User: The target is a DUF4595 domain-containing protein from Dysgonomonas.

Target sequence: MKRFILTSLIGILSAGFTLYAQSKQLIQINSVKTKEIVDLKYNNKKQLTYFVEKGVVTFREFTFKYDKITNLLSECIMNQDRGELITNSRYTYNDGYIAEEVASSGKQVKEKKVTDHLQIHIDHKGRLTKTVFEDGKPWEEFVYDENNNLVTYTQHGATNEGSKITIFKFNNDKSAFLNIESIPAWFWAWHVNSMRWCGDFIGKNNPSGFTTEDPRYGTDTIEVTYEYDTDGYPVKQFYNGELVREMIYKN

Starting minibinder: MTYEEKLRLSKAAFVALGKAVDEGKISIPDAIKVFYAIEDFVHDNDLEVPFPAGGLYYLLKKKYRKEQ

Predicted starting complex, target first:
């Protein structure tokens, strides 16, 4: 009885350890229509160190560094359009917010040194909930469900033009970004307006549809469906039945 | 125009606007109007904008608040 239980536990732990230690990591996203490619690379701690978006009209490369003690994201270098804009962001974690110091350089930047100081306001779960202008007016608002999925994204106008609201529905299947645990939800949310699909995969699940209420263009609804691999990771994404993205993983 | 040509044109327009704003060659209210015109072209042609239009929007709003 104890020998059989011990043998079963060793077998389960060995198989379970291998399975848990070798969970699938997203390494590429191919956008079918735009022919953009996203490549992702990880270090030996399975922390994301490199994320590049490349295509006909796009080059945006991110390099990530982590605090050796806390394992928190501490630095991000963005290279846009192959040296046209380079930002080096450094993050300091405080109660209720992250202080970002951003040093900008590259061909686009005319001043010798441009440094900005921003605050990334987070909830008790480390999620970005809002951005504000310097006068305190709301800019963006983010609402999450219990699985950390971004269910509402609101963009307020710079003037009195009204607000654009995107409302998402989610399925119960694994997010394409599920195993990118080293990058916090606030980072993806912070960049959601500039990276078309990053907000979609912040949480545990995949969007099954979204409705956009746009003060300039009206209301539009897109149904989102997927094909999954045998391990339950999404490998194809469809908008209203049209293939838009393919995902590639490694073990 | 092909889809790809429309994408390249939209990118060139956003880049040119960003440079005009950074160089002080256009007022922020006028830059916002031009930004919306480019967004109308993107919308009317069903373009998937794969570039950081949001980054330019943030820069325009930052400069707009400075002038108030």
């Amino acid at each position: 009885m104890k020998r059989f239980i011990l043998t079963s536990l060793i077998g389960i732990l060995s198989a379970g350890f291998t399975l848990y230690a070798q969970s699938k990591q997203l390494i590429q996203i191919n956008s079918v229509k735009t022919k953009e490619i996203v490549d992702l690379k990880y270090n030996n701690k399975k922390q994301l160190t490199y994320f590049v978006e490349k295509g006909v009209v796009t080059f945006r490369e991110f390099t990530f560094k982590y605090d050796k003690i806390t394992n928190l994201l501490s630095e991000c270098i963005m290279n846009q359009d192959r040296g046209e804009l380079i930002t080096n962001s450094r993050y300091t974690y405080n109660d209720g917010y992250i202080a970002e110091e951003v040093a900008s350089s590259g061909k686009q930047v005319k001043e010798k040194k441009v440094t900005d100081h921003l605050q990334i306001h987070i909830d008790h779960k480390g999620r970005l909930t809002k951005t504000v202008f310097e006068d305190g007016k709301p800019w963006e608002e983010f609402v999450y469900d219990e699985n950390n999925n971004l269910v509402t994204y609101t963009q307020h106008g710079a003037t009195n033009e009204g607000s654009k609201i995107t409302i998402f529905k989610f399925n119960n299947d694994k997010s394409a970004f599920l195993n990118i645990e080293s990058i916090p939800a606030w980072f993806w949310a912070w960049h959601v307006n500039s990276m078309r699909w990053c907000g979609d995969f912040i949480g545990k699940n995949n969007p099954s549809g979204f409705t956009t209420e746009d003060p300039r263009y009206g209301t539009d609804t897109i149904e989102v469906t997927y094909e999954y691999d045998t391990d339950g990771y999404p490998v194809k994404q469809f908008y209203n039945g049209e293939l838009v993205r393919e995902m590639i993983y490694k073990n | 125009m092909t889809y790809e040509e429309k994408l390249r044109l939209s990118k060139a327009a956003f880049v040119a606007l960003g440079k005009a704003v950074d160089e002080g060659k256009i007022s922020i209210p006028d830059a916002i109007k031009v930004f919306y015109a480019i967004e109308d072209f993107v919308h009317d042609n069903d373009l998937e904008v794969p570039f950081p239009a949001g980054g330019l929007y943030y820069l325009l709003k930052k400069k707009y608040r400075k002038e108030q």

All structures and binding outcomes here are predictions, with no affinity measurements behind them.

What happens in the first step, with Leu47Gln and Pro50Arg in the binder?

Advisor: The pair is predicted to impair binding, so the starting design remains the current lead. Both swaps sit in a loop, where Leu47 makes no lasting target contact and Pro50 rests against the target's Glu36. The variant cannot be placed reliably, so its contacts are unknown and neither swap can be singled out.

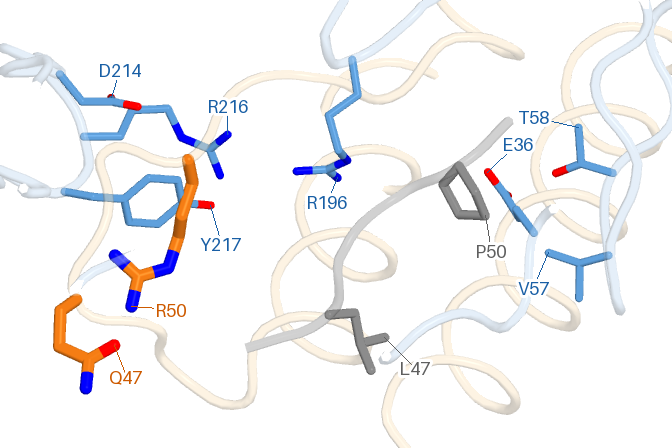
Leu47Gln and Pro50Arg, overlaid on the earlier pose near target Glu36, Val57 and Arg196, with old side chains gray, new ones orange and target residues blue. Here and below, any dashes link polar atoms that lie close in one sampled model; the discussion ignores those that don't recur across predictions.

User: What about Lys11Tyr?

Advisor: It is predicted to be tolerated, and the current lead stays. In helix 1, Lys11 forms a salt bridge with target Asp81 and a hydrogen bond to the backbone of target Val57. In a shifted pose, tyrosine lies against both residues and target Thr58, and hydrogen-bonds to Asp81, apparently an even trade.

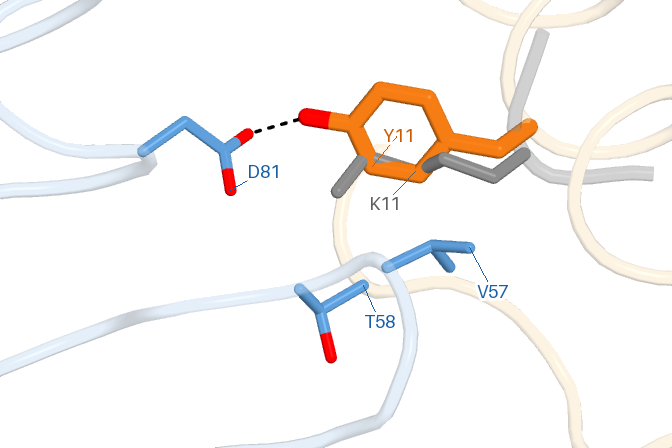
Lys11Tyr beside target Val57, Thr58 and Asp81.

User: And Gly54Asn?

Advisor: Predicted affinity is about unchanged, and the swap is not kept. Gly54, in helix 3, has no consistent target partner. The pose shifts and asparagine only grazes target Gln80, probably too little to matter.

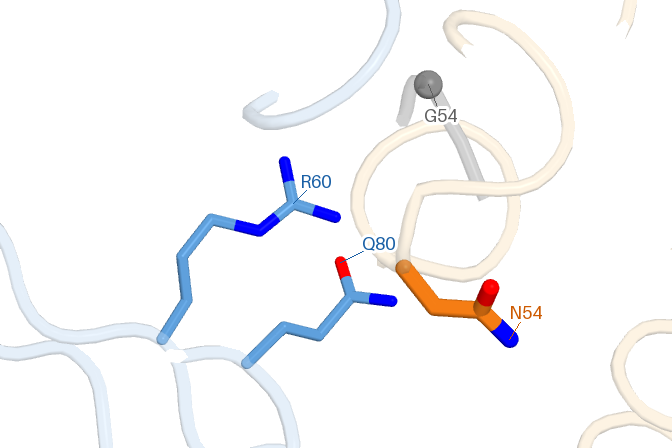
Gly54Asn near target Arg60 and Gln80, with the old binder overlaid on the new pose.

User: How does Phe51Tyr fare?

Advisor: It comes out ahead in the prediction and becomes the current lead. The loop's Phe51 only brushes target Thr58, Arg60 and Ser194. Tyrosine settles against target Thr58, Arg60 and Gln80 and hydrogen-bonds to Asp81, suggesting that its hydroxyl anchors the ring in this polar patch. The pose shifts, and the backbone of binder Gly54 gains a hydrogen bond to target Asn193.

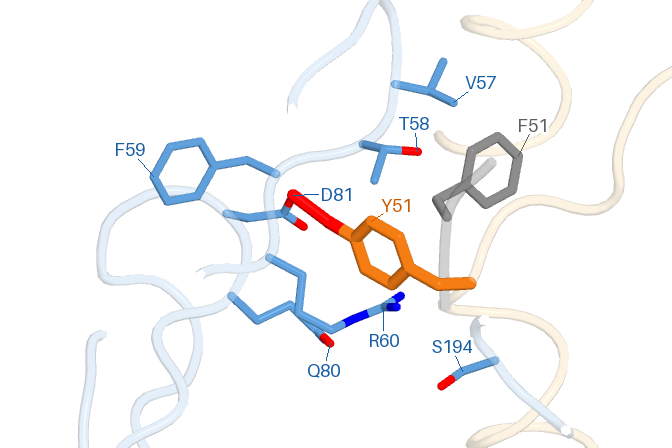
Phe51Tyr among target Thr58, Arg60, Gln80 and Asp81.

User: What do Arg8Trp and His43Met do together?

Advisor: They are predicted to be severely damaging and are dropped. In helix 1, position 8 trades target Val56 for Val57. In helix 2, His43 leans on target Tyr217, whereas methionine finds no stable partner. The binder adopts a different pose, and either swap could be responsible.

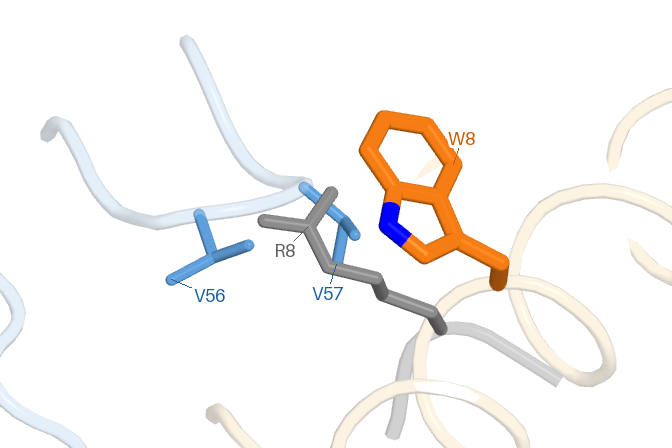
Arg8Trp beside target Val56 and Val57.

User: What about Lys62Val?

Advisor: Predicted affinity falls, so Lys62 stays. This helix 3 lysine forms a salt bridge with target Glu134, which short, uncharged valine cannot replace. The shifted pose brings new contacts elsewhere, but binder Tyr51 loses its hydrogen bond to target Asp81. Both losses may contribute.

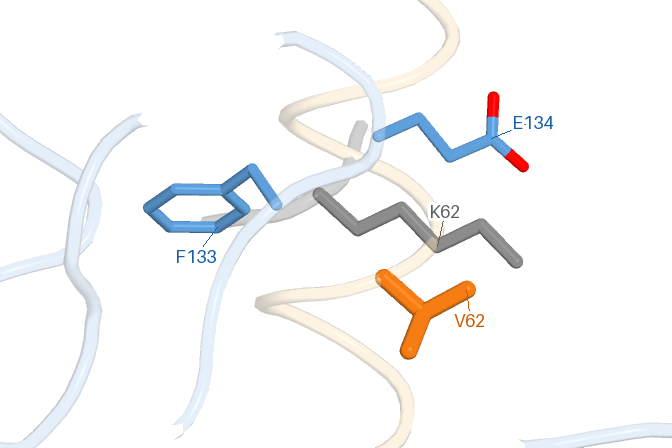
Lys62Val near target Phe133 and Glu134.

User: And Arg8Ile?

Advisor: This swap is predicted to improve binding and joins Tyr51 in the current lead. Arginine contacts target Val56, while isoleucine covers both Val56 and Val57. A compact hydrophobic side chain plausibly suits these valines better. Binder Leu7 and Glu39 also gain packing against target Thr34 and Tyr217, respectively.

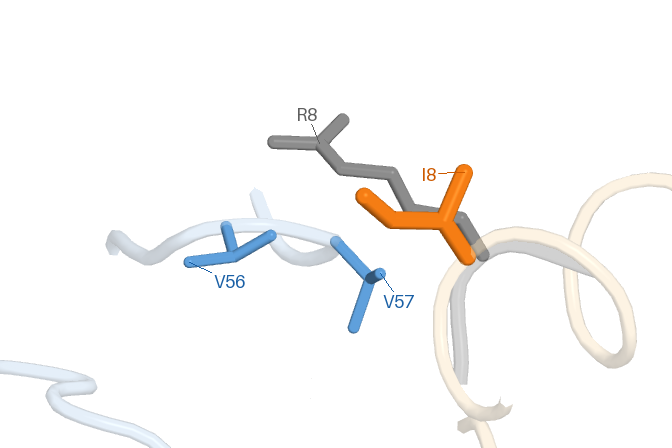
Arg8Ile beside target Val56 and Val57.

User: What does Asp46Thr do?

Advisor: The variant is expected to be a much weaker binder and is set aside. Asp46 only skims target Lys33, and the variant has no dependable placement, so the contacts do not explain the drop. Aspartate might help shape the binder's loop.

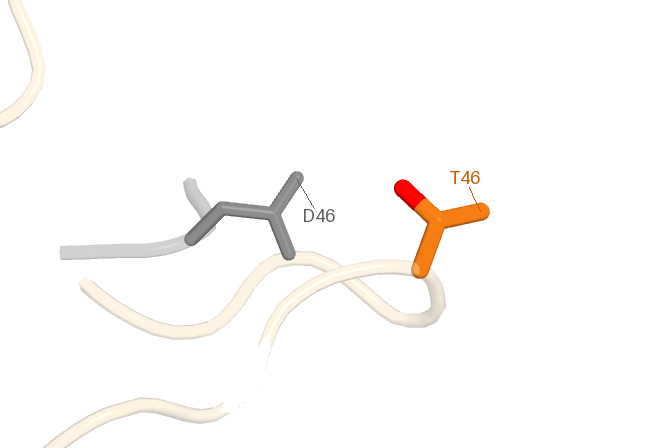
Asp46Thr overlaid on the earlier pose, with no target residue close enough to draw.

User: How about Asp40Ser with Lys62Met?

Advisor: This step comes out far behind in the prediction, and neither swap is kept. Asp40, in helix 2, forms a salt bridge with target Arg216 and hydrogen bonds with Tyr217, while binder Lys62 pairs with target Glu134. Removing both charges may explain why no reliable pose emerges, though their shares cannot be separated.

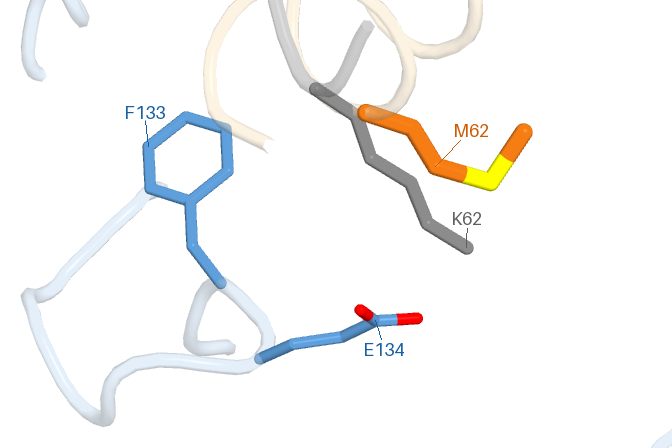
Lys62Met overlaid on the earlier pose near target Phe133 and Glu134.

User: And Asp40Phe alone?

Advisor: Predicted affinity falls sharply, leaving the current lead in place. Phenylalanine rests against target Tyr217, but the hydrogen bonds to it and the salt bridge to target Arg216 are gone. As the pose shifts, binder Glu39 also loses hold of Tyr217. Nonpolar contact seems a poor substitute for aspartate's polar network.

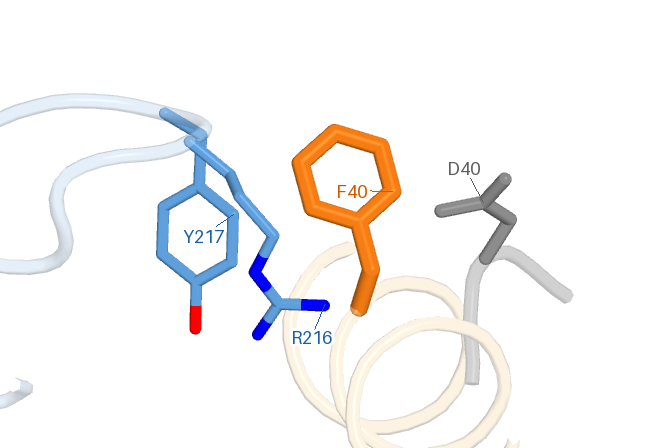
Asp40Phe beside target Arg216 and Tyr217.

User: What happens with Gly54Pro and Lys61Ala?

Advisor: The pair is predicted to be highly advantageous, and both helix 3 swaps enter the current lead. Proline replaces glycine's backbone hydrogen bond to target Asn193 with packing against Asn193 and Ser194. Alanine keeps lysine's contacts with target Phe133 and Ala158 and adds Trp139. Proline may stiffen this end of the helix, and alanine may fit the hydrophobic patch better than a long, charged chain, but neither effect is isolated.

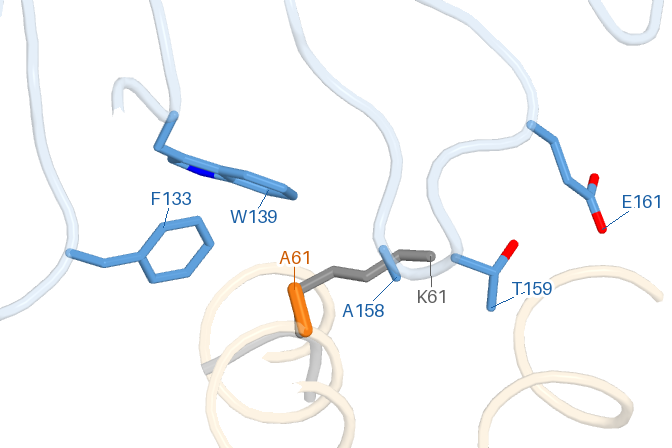
Lys61Ala among target Phe133, Trp139 and Ala158.

User: What does the reversal Tyr51Phe do now?

Advisor: It is predicted to impair binding, so tyrosine stays. Tyr51 hydrogen-bonds to target Asp81 and the backbone of Phe59 while nestling against Thr58, Arg60 and Gln80. Phenylalanine contacts only target Val57, which again points to the hydroxyl as an anchor.

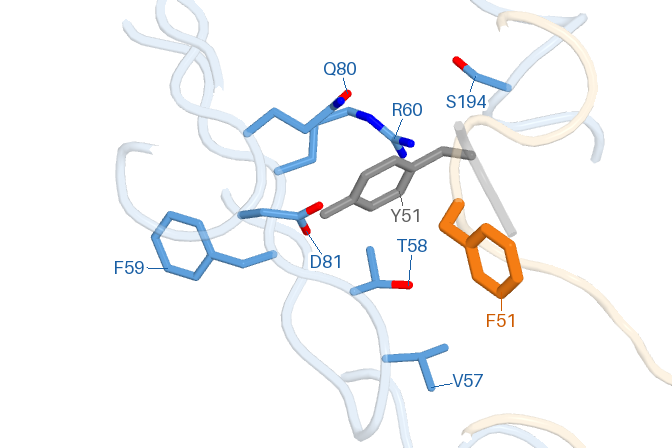
Tyr51Phe among target Val57, Phe59, Arg60 and Asp81.

User: And Ile8Tyr?

Advisor: It comes out about level in the prediction, and Ile8 is retained. Tyrosine keeps target Val57 but loses Val56. Binder Tyr36 gains a hydrogen bond to target Glu161, which may compensate.

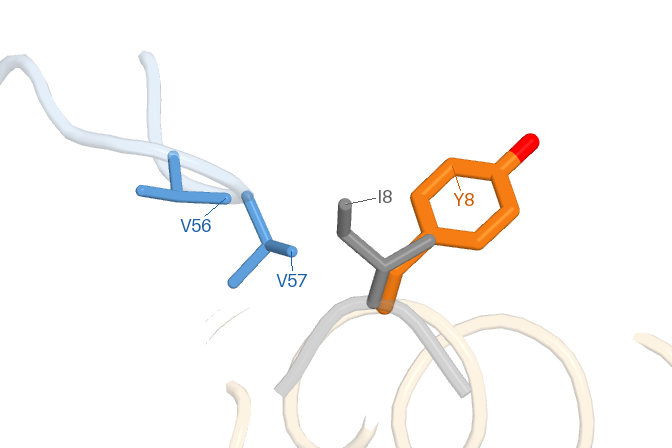
Ile8Tyr beside target Val56 and Val57.

User: How do Glu39Arg and Lys66Glu fare?

Advisor: Together they are predicted to be damaging and are not carried forward. In helix 2, Glu39 forms a salt bridge with target Arg216. Arginine loses this and sits near the target's positive Lys164, though the backbone hydrogen bond to target Tyr217 survives. In helix 3, Lys66 lightly touches target Glu134, and glutamate puts a like charge beside it. Repulsion at either site could contribute.

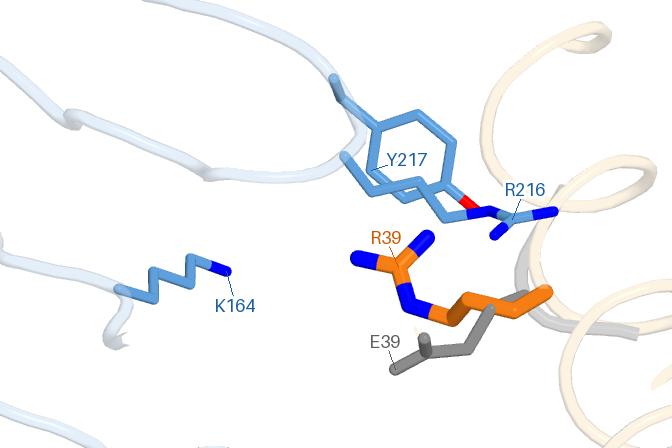
Glu39Arg near target Lys164, Arg216 and Tyr217.

User: What about Tyr64Phe?

Advisor: The swap is predicted to be tolerated, and the current lead is unchanged. Either ring in helix 3 lies against target Thr159, so this hydroxyl appears dispensable.

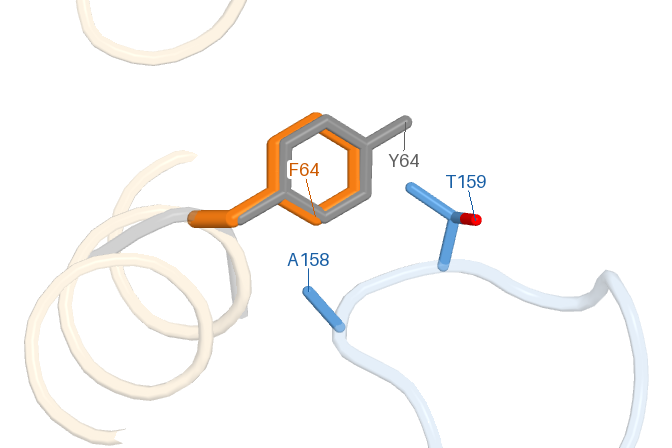
Tyr64Phe beside target Ala158 and Thr159.

User: Which design is best overall?

Advisor: The one carrying Arg8Ile, Phe51Tyr, Gly54Pro and Lys61Ala. It is expected to be a far stronger binder than the start, and its interface is modelled with confidence.

Final sequence: MTYEEKLILSKAAFVALGKAVDEGKISIPDAIKVFYAIEDFVHDNDLEVPYPAPGLYYLLAKKYRKEQ

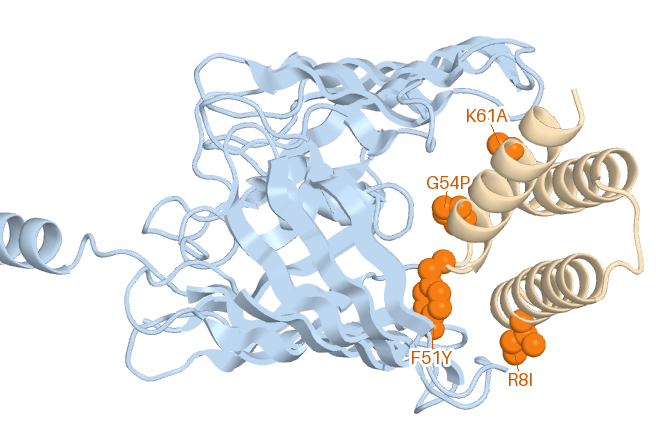
The final complex, with the target pale blue, the binder pale orange and side chains that differ from the start as orange spheres.

User: What does this target want from a binder?

Advisor: The predictions favor tyrosine at binder position 51, hydrogen-bonded to target Asp81, and isoleucine at 8 against target Val56 and Val57, with tyrosine there doing about as well. As a pair, they favor proline at 54 by target Asn193 and Ser194 and alanine at 61 against target Phe133, Trp139 and Ala158. Binder position 64 accepts tyrosine or phenylalanine.

They also favor matched charges: binder Asp40, and probably Glu39, facing target Arg216, and binder Lys62 facing target Glu134. They argue against phenylalanine at binder position 40 or 51, valine at 62 and threonine at 46, even though Asp46 makes little contact when that swap is tried. Tryptophan at 8 with methionine at 43, glutamine at 47 with arginine at 50, serine at 40 with methionine at 62, and reversed charges at 39 and 66 are disfavored as pairs, with the individual effects unresolved.